Mutating a nanobody against a fungal adenylate kinase homolog

The target was the adenylate kinase isoenzyme 6 homolog from the fungus Wallemia. The site was largely helical, with exposed hydrophobic side chains among many acidic ones, and it extended onto neighboring strands and loops.

Target sequence: MSKRNLPNILITGTPGTGKTTLSQSILESLNRASDQQNQFKHISIGDLVKQKDLHNGYNNEWQCYDVDDDKILDELESTIESGGNILDWHCSEIFPENWLDLVIVLRCDHQVLYQRLEDRGYKSEKIQENNDAEIFGECLHEALEAFPNPGQVVELQSEEIENLESNLERFTLWLDNWKSNNS

Starting nanobody (VHH): QVQLQESGGGLVQPGGSLRLSCSASGSLSSLRVVGWYRQALGKQRELVANIWNDGITMYIDSVKGRFTISRDNAKNMVYLQMNSLKPEDTAVYFCNAASFDRRYHRVIANYWGQGTQVTVSS

This is the structural model for those sequences.
Amino acid sequence: MSKRNLPNILITGTPGTGKTTLSQSILESLNRASDQQNQFKHISIGDLVKQKDLHNGYNNEWQCYDVDDDKILDELESTIESGGNILDWHCSEIFPENWLDLVIVLRCDHQVLYQRLEDRGYKSEKIQENNDAEIFGECLHEALEAFPNPGQVVELQSEEIENLESNLERFTLWLDNWKSNNS
Amino acid sequence: QVQLQESGGGLVQPGGSLRLSCSASGSLSSLRVVGWYRQALGKQRELVANIWNDGITMYIDSVKGRFTISRDNAKNMVYLQMNSLKPEDTAVYFCNAASFDRRYHRVIANYWGQGTQVTVSS
Repeated sequence: MSKRNLPNILITGTPGTGKTTLSQSILESLNRASDQQNQFKHISIGDLVKQKDLHNGYNNEWQCYDVDDDKILDELESTIESGGNILDWHCSEIFPENWLDLVIVLRCDHQVLYQRLEDRGYKSEKIQENNDAEIFGECLHEALEAFPNPGQVVELQSEEIENLESNLERFTLWLDNWKSNNS
Repeated sequence: QVQLQESGGGLVQPGGSLRLSCSASGSLSSLRVVGWYRQALGKQRELVANIWNDGITMYIDSVKGRFTISRDNAKNMVYLQMNSLKPEDTAVYFCNAASFDRRYHRVIANYWGQGTQVTVSS
């Protein structure tokens, strides 16, 4: 297998922590640089699941698709080999360790998260369950358990616009270092 | 069912130390995460620290470097060592033990103690 010339990144976290926003902002930042060697693309796993029917139906009680992890991995296998992918998904443990060069876990104050989930139209029980999961740090724990290599998992705050700016700067530094080490 | 009992709270001067203990009447090993929460007067209950069944620990920023969570599975005990206490740490501290269904982000078991008061005052 050829070594990737661009990394694969997962942006994960509890629903409502801003995964898609950070993913899109990274792409916009890279496009402004007009760097043809930094051709990244964003893959929303949630959108992919819907578009390609990578599930076993919709669960109305929990307001989510009953996703099929094997179908997700099969769909992505060739795409991952080319590198330069920014994946956006709330579940990190499904991905093979060697697919991802960086796992970003977004964290969010529980009051901010509650409002964001309410704005999404979730039932109050689902809002409370996701808010509790964020308070426990479930997504962070899942990532740390699945990706034990030092520095592979990075925890970032995602509550305010200043966080987004800081997160973009940290990503840019990480990417520069990654390229230096993989040239 | 699991019953949790806290002990070790009290009055302490700023800069002092306390060690909180939580005993469980049932096996903690079947629960994925155990931890400590606190509730100051007029505020919502907030996480302080937790420890997962694989030994991973998490702390809120305001207590990092000052507090240490640990567990003794043989004794079904969870501890919170609190050093360099500040008036802001004044609260009722609750022991918690929980399990979580990752697929649906659902808490499937959630047990709380009665709480123990910690007061940091000069």

Numbering runs sequentially along each chain and follows no antibody scheme. All structures and outcomes here were computed, not measured, with each predicted complex scored at its interface.

In the starting model, the binder's framework covered the target's Ile135 and Phe136, while CDR2 lay against the target's Leu140, His141 and Leu144. CDR3 reached both the target's Trp62 and an acidic patch that included Glu93, Glu138 and Glu145. In each round, a script mutated the best design so far, called the template.

Round 1 changed the binder's Trp52 to Phe and Arg102 to Tyr, and the result was far inferior by the score. Trp52 had rested against the target's Glu138 and His141, and Arg102 had formed salt bridges to the acidic patch. The variant could not be placed reliably. Losing a positive charge among glutamates was a plausible cause, though the smaller ring at 52 may also have mattered.

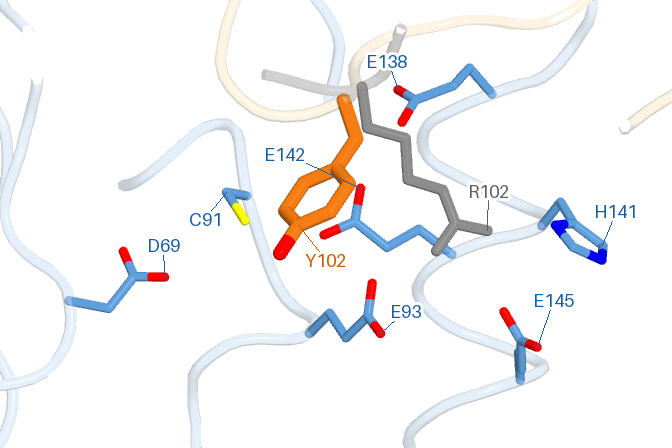
Arg102 to Tyr, with the old side chain in gray, the new one in orange, and target residues including Glu93, Glu138 and Glu145 in blue. Here and below, any dashes link polar atoms that lie close in one sampled model; a bond that most other predictions lack is treated as absent in the text.

Round 2 changed Asp101 to Asn in CDR3, which was superior by the score and became the template. The aspartate had no stable partner, whereas the asparagine settled against the target's Trp62. The binder's His105 gained a hydrogen bond to target Glu138 and its Arg106 a salt bridge to target Glu129, although its Gln44 lost a hydrogen bond to target Gln111. Shedding a negative charge while keeping the shape probably suited this acidic surface.

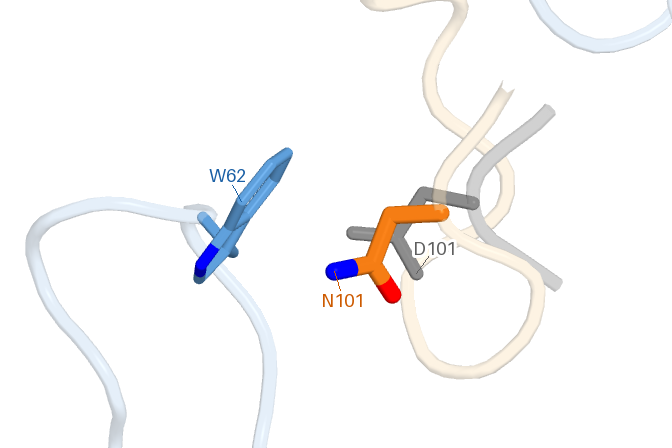
Asp101 to Asn, beside the target's Trp62.

Round 3 combined Phe100 to Ile with Tyr104 to Pro, both in CDR3. The pair was superior by the score and was carried forward. Ile100 kept contact with the target's Glu138 and added its Phe136, a natural partner for a hydrophobic side chain. Pro104 gave up the tyrosine's hydrogen bonds to target Asn59 and Asp66 and only grazed that area. The binder's Arg102 also gained a salt bridge to target Glu138. The gains apparently outweighed the losses, but neither mutation could be credited alone.

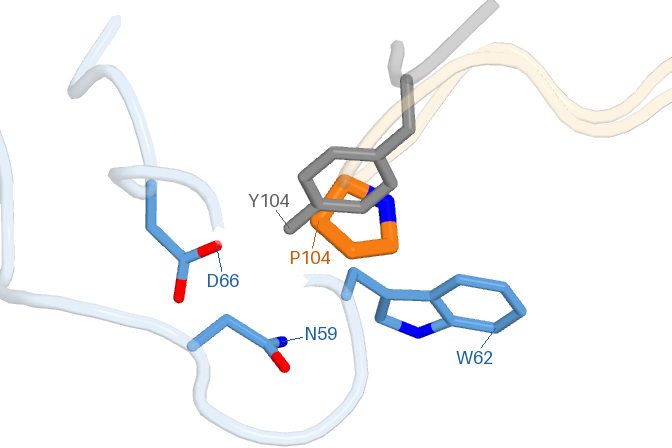
Tyr104 to Pro near target Asn59, Trp62 and Asp66, with the old binder overlaid on the new pose.

In round 4, Arg32 to Gln in CDR1 and Asn110 to Tyr in CDR3 left the score about level, so the template stayed. Tyr110 lay against the target's Asp132 and Phe136 and hydrogen bonded to the former, while Gln32 lost the arginine's faint contacts. The binder's Ile100 and Ile108 each lost some packing, which may have offset the tyrosine's gains.

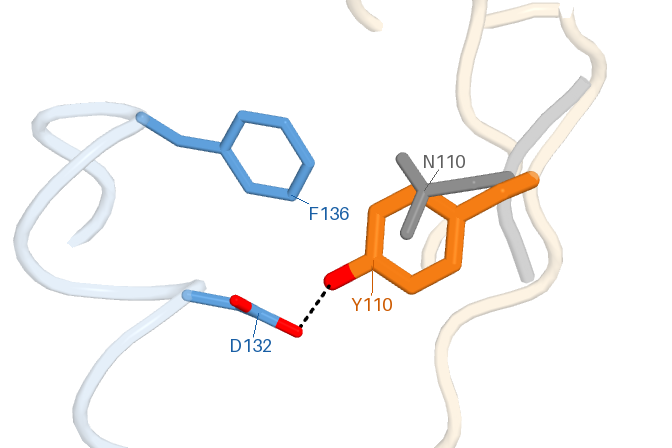
Asn110 to Tyr, with the target's Asp132 and Phe136.

Round 5 tried Arg106 to Phe and Asn110 to Asp in CDR3, and was inferior by the score. Arg106 had hydrogen bonded to the target's Asn130 and touched its Ala133. Phenylalanine, unable to make that bond, lay against target Glu129 instead. Asp110 lost the light contact with target Asp132 and Phe136, perhaps because the aspartates repelled each other.

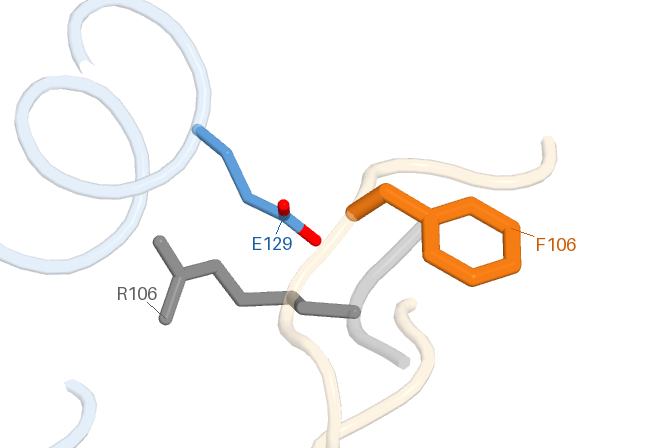
Arg106 to Phe near target Glu129, with the old binder overlaid on the new pose.

Round 6 took Ile100 back to Phe and changed Arg103 to Gly. By the score it was far inferior, and no dependable complex emerged. Ile100 had contacted the target's Phe136 and Glu138, while Arg103 had formed salt bridges to target Asp69 and Glu93. Glycine removed that charge and may also have loosened CDR3.

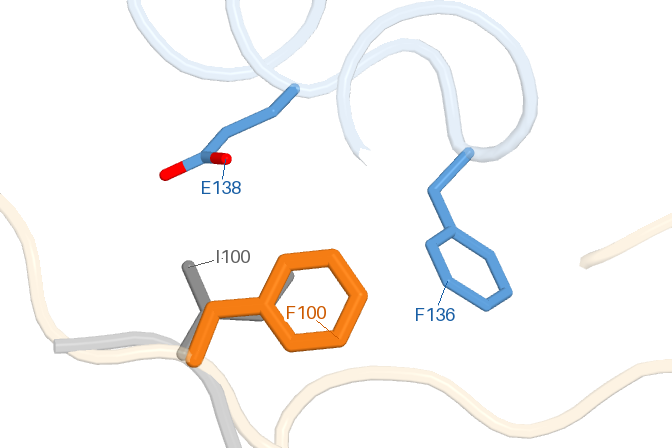
Ile100 to Phe, with the target's Phe136 and Glu138.

Round 7 brought Ile56 to Gly, Ala98 to Gly and Pro104 to Met, a set that was far inferior by the score. In the template, Ile56 in CDR2 covered the target's His141 and Leu144, Ala98 in CDR3 met target Phe136, and Pro104 made only glancing contact. The variant's position was uncertain, but the glycines plausibly cost both hydrophobic surface and rigidity.

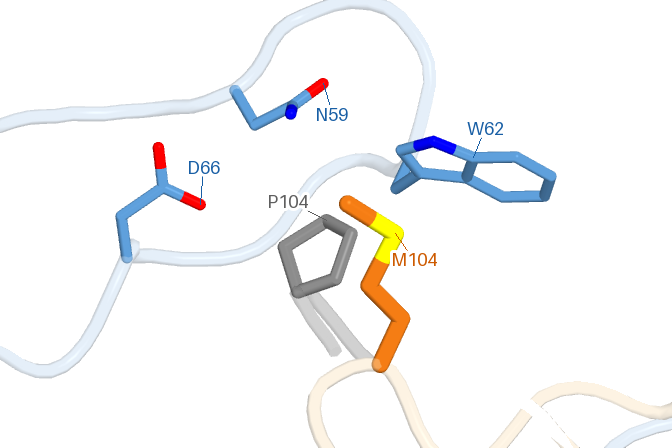
Pro104 to Met near target Asn59, Trp62 and Asp66, with the variant overlaid on the earlier pose.

Round 8 changed Trp52 to His, Ala98 to Ile and His105 to Trp, and it too was far inferior by the score. Trp52 and Ala98 had both touched the target's Phe136, and His105 had leaned on target Trp62. Shrinking one side chain while enlarging the others may have spoiled a close fit, though there was no trustworthy model to confirm it.

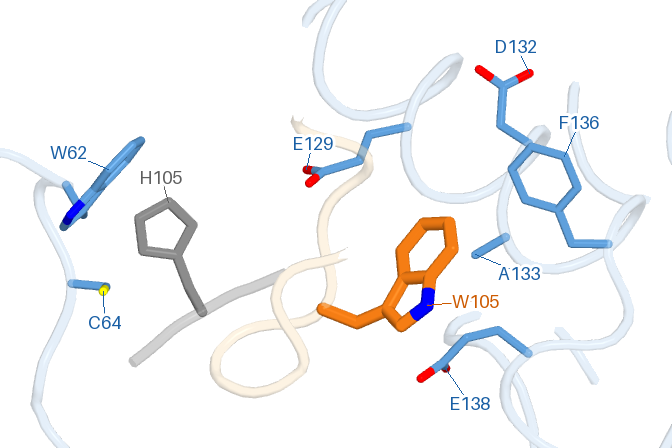
His105 to Trp among target residues including Trp62, Glu129 and Phe136, with the variant overlaid on the earlier pose.

Round 9 paired Arg103 to Gly with Pro104 to Ala. The score was far inferior, and the prediction found no convincing arrangement. Pro104 had offered little contact, but Arg103 had paired with the target's Asp69 and Glu93. As in round 6, lost charge and a more flexible loop were reasonable suspects.

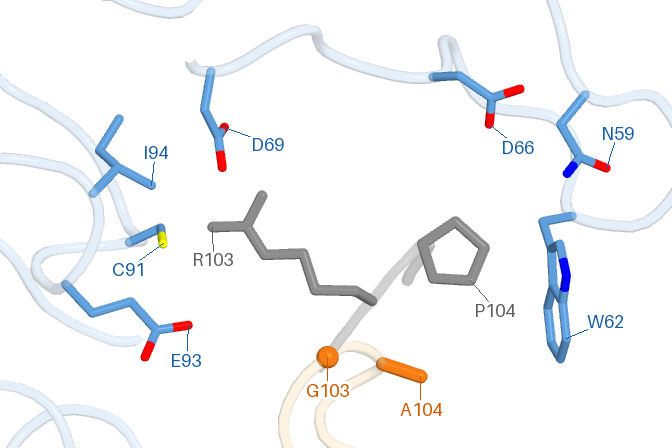
Arg103 to Gly and Pro104 to Ala, with target residues including Trp62, Asp66, Asp69 and Glu93.

Round 10 made a single CDR2 mutation, Met58 to Ile, which was inferior by the score. Isoleucine touched the same target residues as methionine: Gly137, Leu140 and His141. Elsewhere some packing was gained, while the binder's Ile100 slipped off target Glu138. These contacts did not clearly explain the decline.

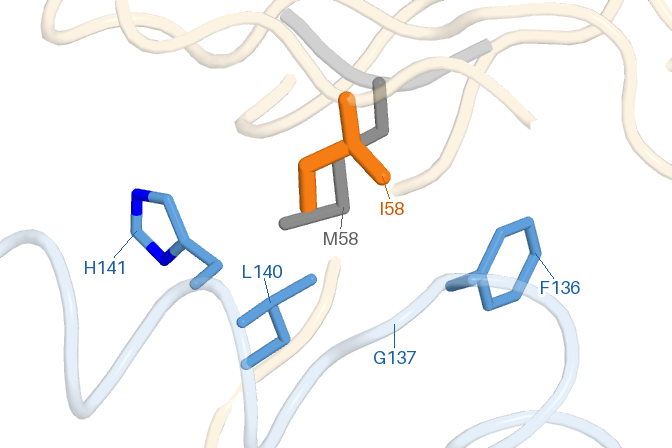
Met58 to Ile, with the target's Phe136, Gly137, Leu140 and His141.

In round 11, Ala98 to Ser and His105 to Glu gave a far inferior score and no reliable placement. The old CDR3 residues had sat against the target's Phe136 and Trp62, respectively. A hydroxyl beside a hydrophobic ring and an added negative charge near an acidic surface could each have been unfavorable.

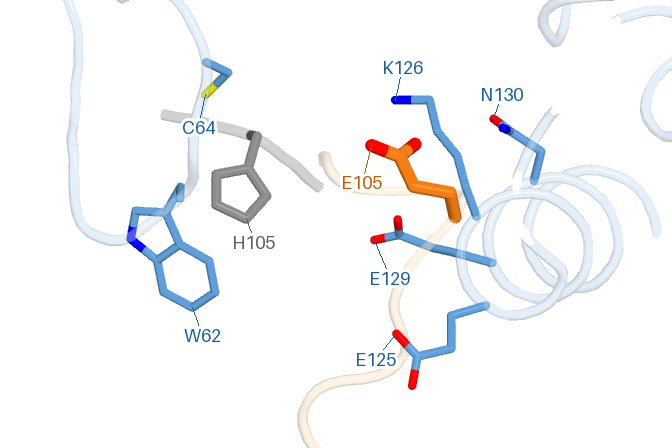
His105 to Glu near target residues including Trp62, Glu125 and Glu129, with the variant overlaid on the earlier pose.

Round 12 changed Asp54 to Asn, Ile56 to Tyr and Arg102 to Lys, and was far inferior by the score. Both CDR2 positions kept their partners, and Asn54 added a hydrogen bond to the target's Glu145. Lys102, however, held salt bridges only to target Glu93 and Glu142, losing the arginine's links to target Glu138, Glu145 and His141. Arginine's broad guanidinium group can span more partners than lysine's amine, which may have mattered here, though the binder's Met58 also lost packing.

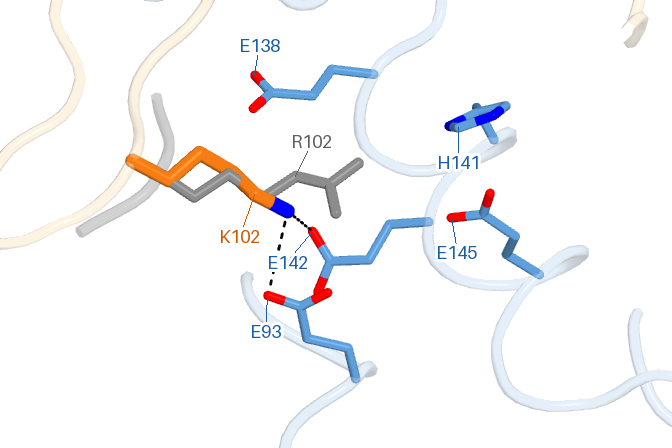
Arg102 to Lys, with the target's Glu93, Glu138, His141, Glu142 and Glu145.

Round 13, Met58 to Leu with His105 to Leu, was inferior by the score. Leu58 no longer reached the target's His141, and Leu105 left target Trp62 for Ala133 and Glu138. The binder's Arg106 also lost its hydrogen bond to target Asn130, so the cost could have arisen in either CDR2 or CDR3.

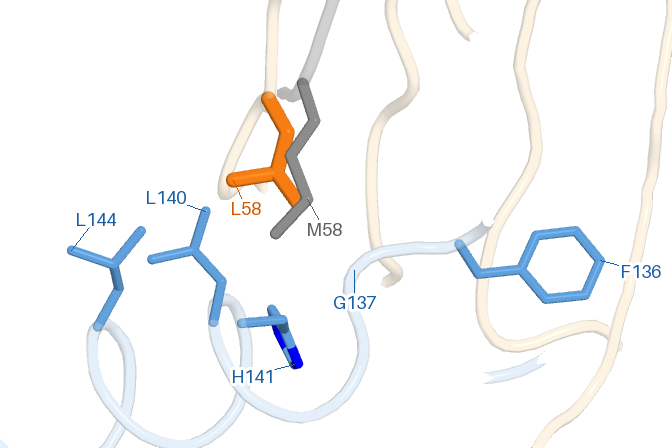
Met58 to Leu, with target residues including Gly137, Leu140 and His141.

Round 14 changed Ile100 to Val and Ile108 to Val in CDR3. The variant was far inferior by the score and could not be positioned with confidence. Both isoleucines had touched the target's Phe136, with Ile108 also covering its Asp132 and Ala133. Each valine was only a carbon smaller, suggesting that this patch was sensitive to how fully it was filled.

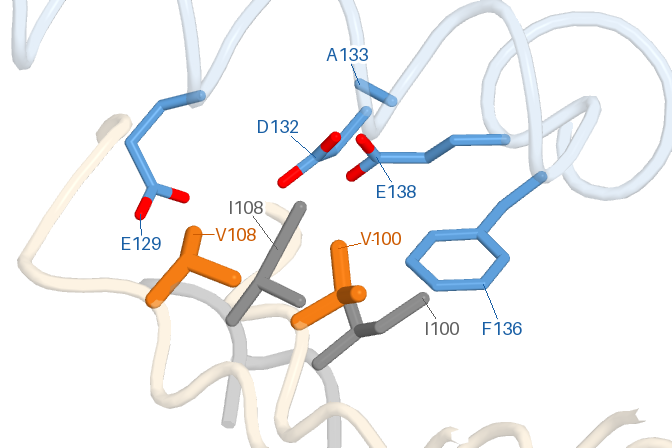
Ile100 to Val and Ile108 to Val, with target residues including Asp132, Ala133, Phe136 and Glu138.

Round 15 tested Asp54 to Asn alone, and the score was inferior. Asparagine kept the hydrogen bond to the target's His141 and removed a negative charge near its Glu145, which looked favorable locally. The binder's Ile100 did lose touch with target Phe136, but the contacts at position 54 offered no explanation.

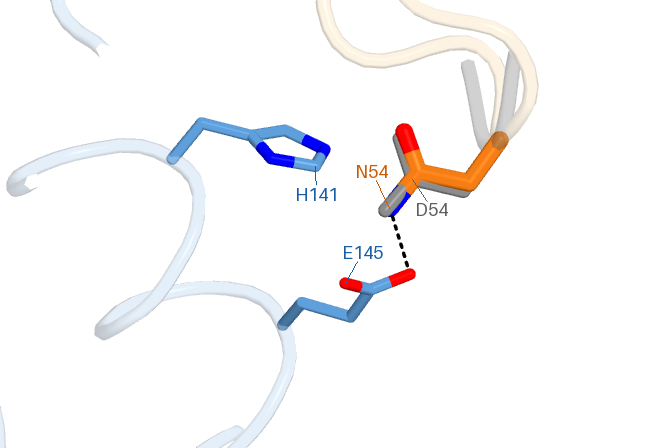
Asp54 to Asn, with the target's His141 and Glu145.

Round 16 changed Arg103 to Tyr, which proved inferior by the score. Salt bridges to the target's Asp69 and Glu93 gave way to a slight brush with its Val67, and the binder's Ile100 again left target Phe136. This single mutation supported the idea that position 103 benefited from a positive charge.

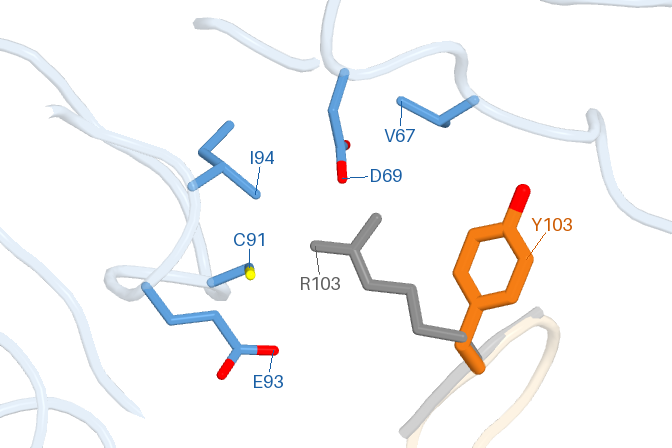
Arg103 to Tyr, with target residues including Val67, Asp69 and Glu93.

In round 17, Ile56 to Asp was far inferior by the score. Aspartate stayed against the target's His141 but lost its Leu144, and the binder's Asp54, Met58 and Ile100 all shed contacts. A carboxylate was probably a poor match for a hydrophobic spot close to target Glu145.

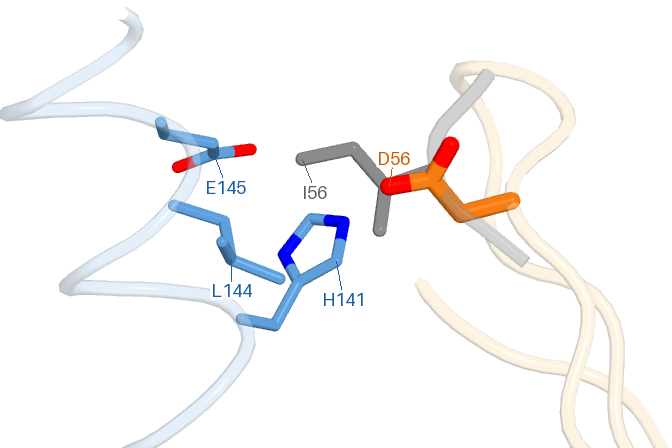
Ile56 to Asp, with the target's His141, Leu144 and Glu145.

Round 18 combined Leu31 to Phe, Met58 to Ile and Pro104 to Tyr. It was superior by the score and became the template. The restored Tyr104 hydrogen bonded to the target's Asn59 and Asp66 and lay against its Trp62 and Cys64. Ile58 touched target Leu140 and His141. In CDR1, Phe31 had no lasting contact, like the leucine before it, but neighboring Arg32 gained a salt bridge to target Glu138. Since Ile58 alone had been inferior, the tyrosine was an appealing explanation, though no variant isolated it.

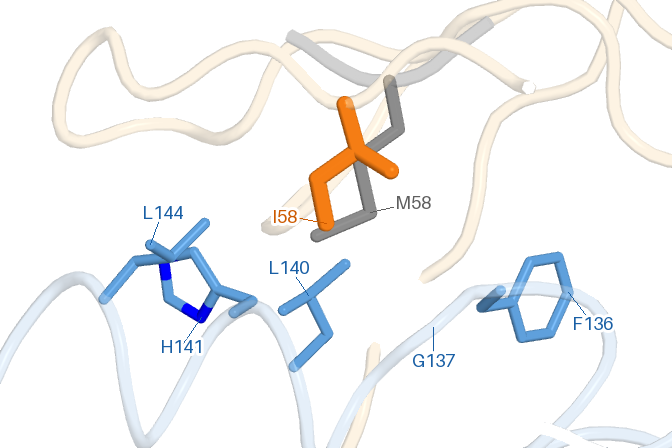
Met58 to Ile, with target residues including Leu140, His141 and Leu144.

The round 18 design was the best overall, far superior to the start by the score and with a confidently predicted interface. Its net mutations were Leu31 to Phe, Met58 to Ile, Phe100 to Ile and Asp101 to Asn.

Final nanobody: QVQLQESGGGLVQPGGSLRLSCSASGSLSSFRVVGWYRQALGKQRELVANIWNDGITIYIDSVKGRFTISRDNAKNMVYLQMNSLKPEDTAVYFCNAASINRRYHRVIANYWGQGTQVTVSS

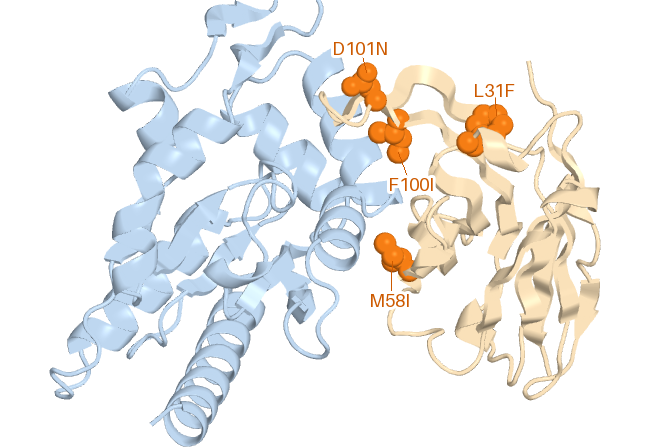
The final complex, with the target in pale blue, the binder in pale orange, and side chains that differ from the start as orange spheres.

The predictions favored a binder that fitted closely over the target's hydrophobic patches. Its Tyr37, Trp52, Ala98 and Ile100 gathered around target Phe136, while nonpolar side chains at 56 and 58 covered target Leu140, His141 and Leu144, with Asp54 hydrogen bonding to that histidine. Toward the target's acidic residues, the models favored arginines at binder positions 102 and 103, and possibly 106. Near target Trp62 they preferred a neutral asparagine to aspartate at 101, and the best design carried a hydrogen-bonding tyrosine at 104.

The predictions disfavored aspartate at 56 and tyrosine at 103, along with combinations that replaced Arg102, introduced loop glycines, added acids to CDR3, altered Trp52 or Ala98, or trimmed Ile100 and Ile108. Charge still had to be judged position by position, since the same Asp to Asn mutation was superior by the score at 101 and inferior at 54.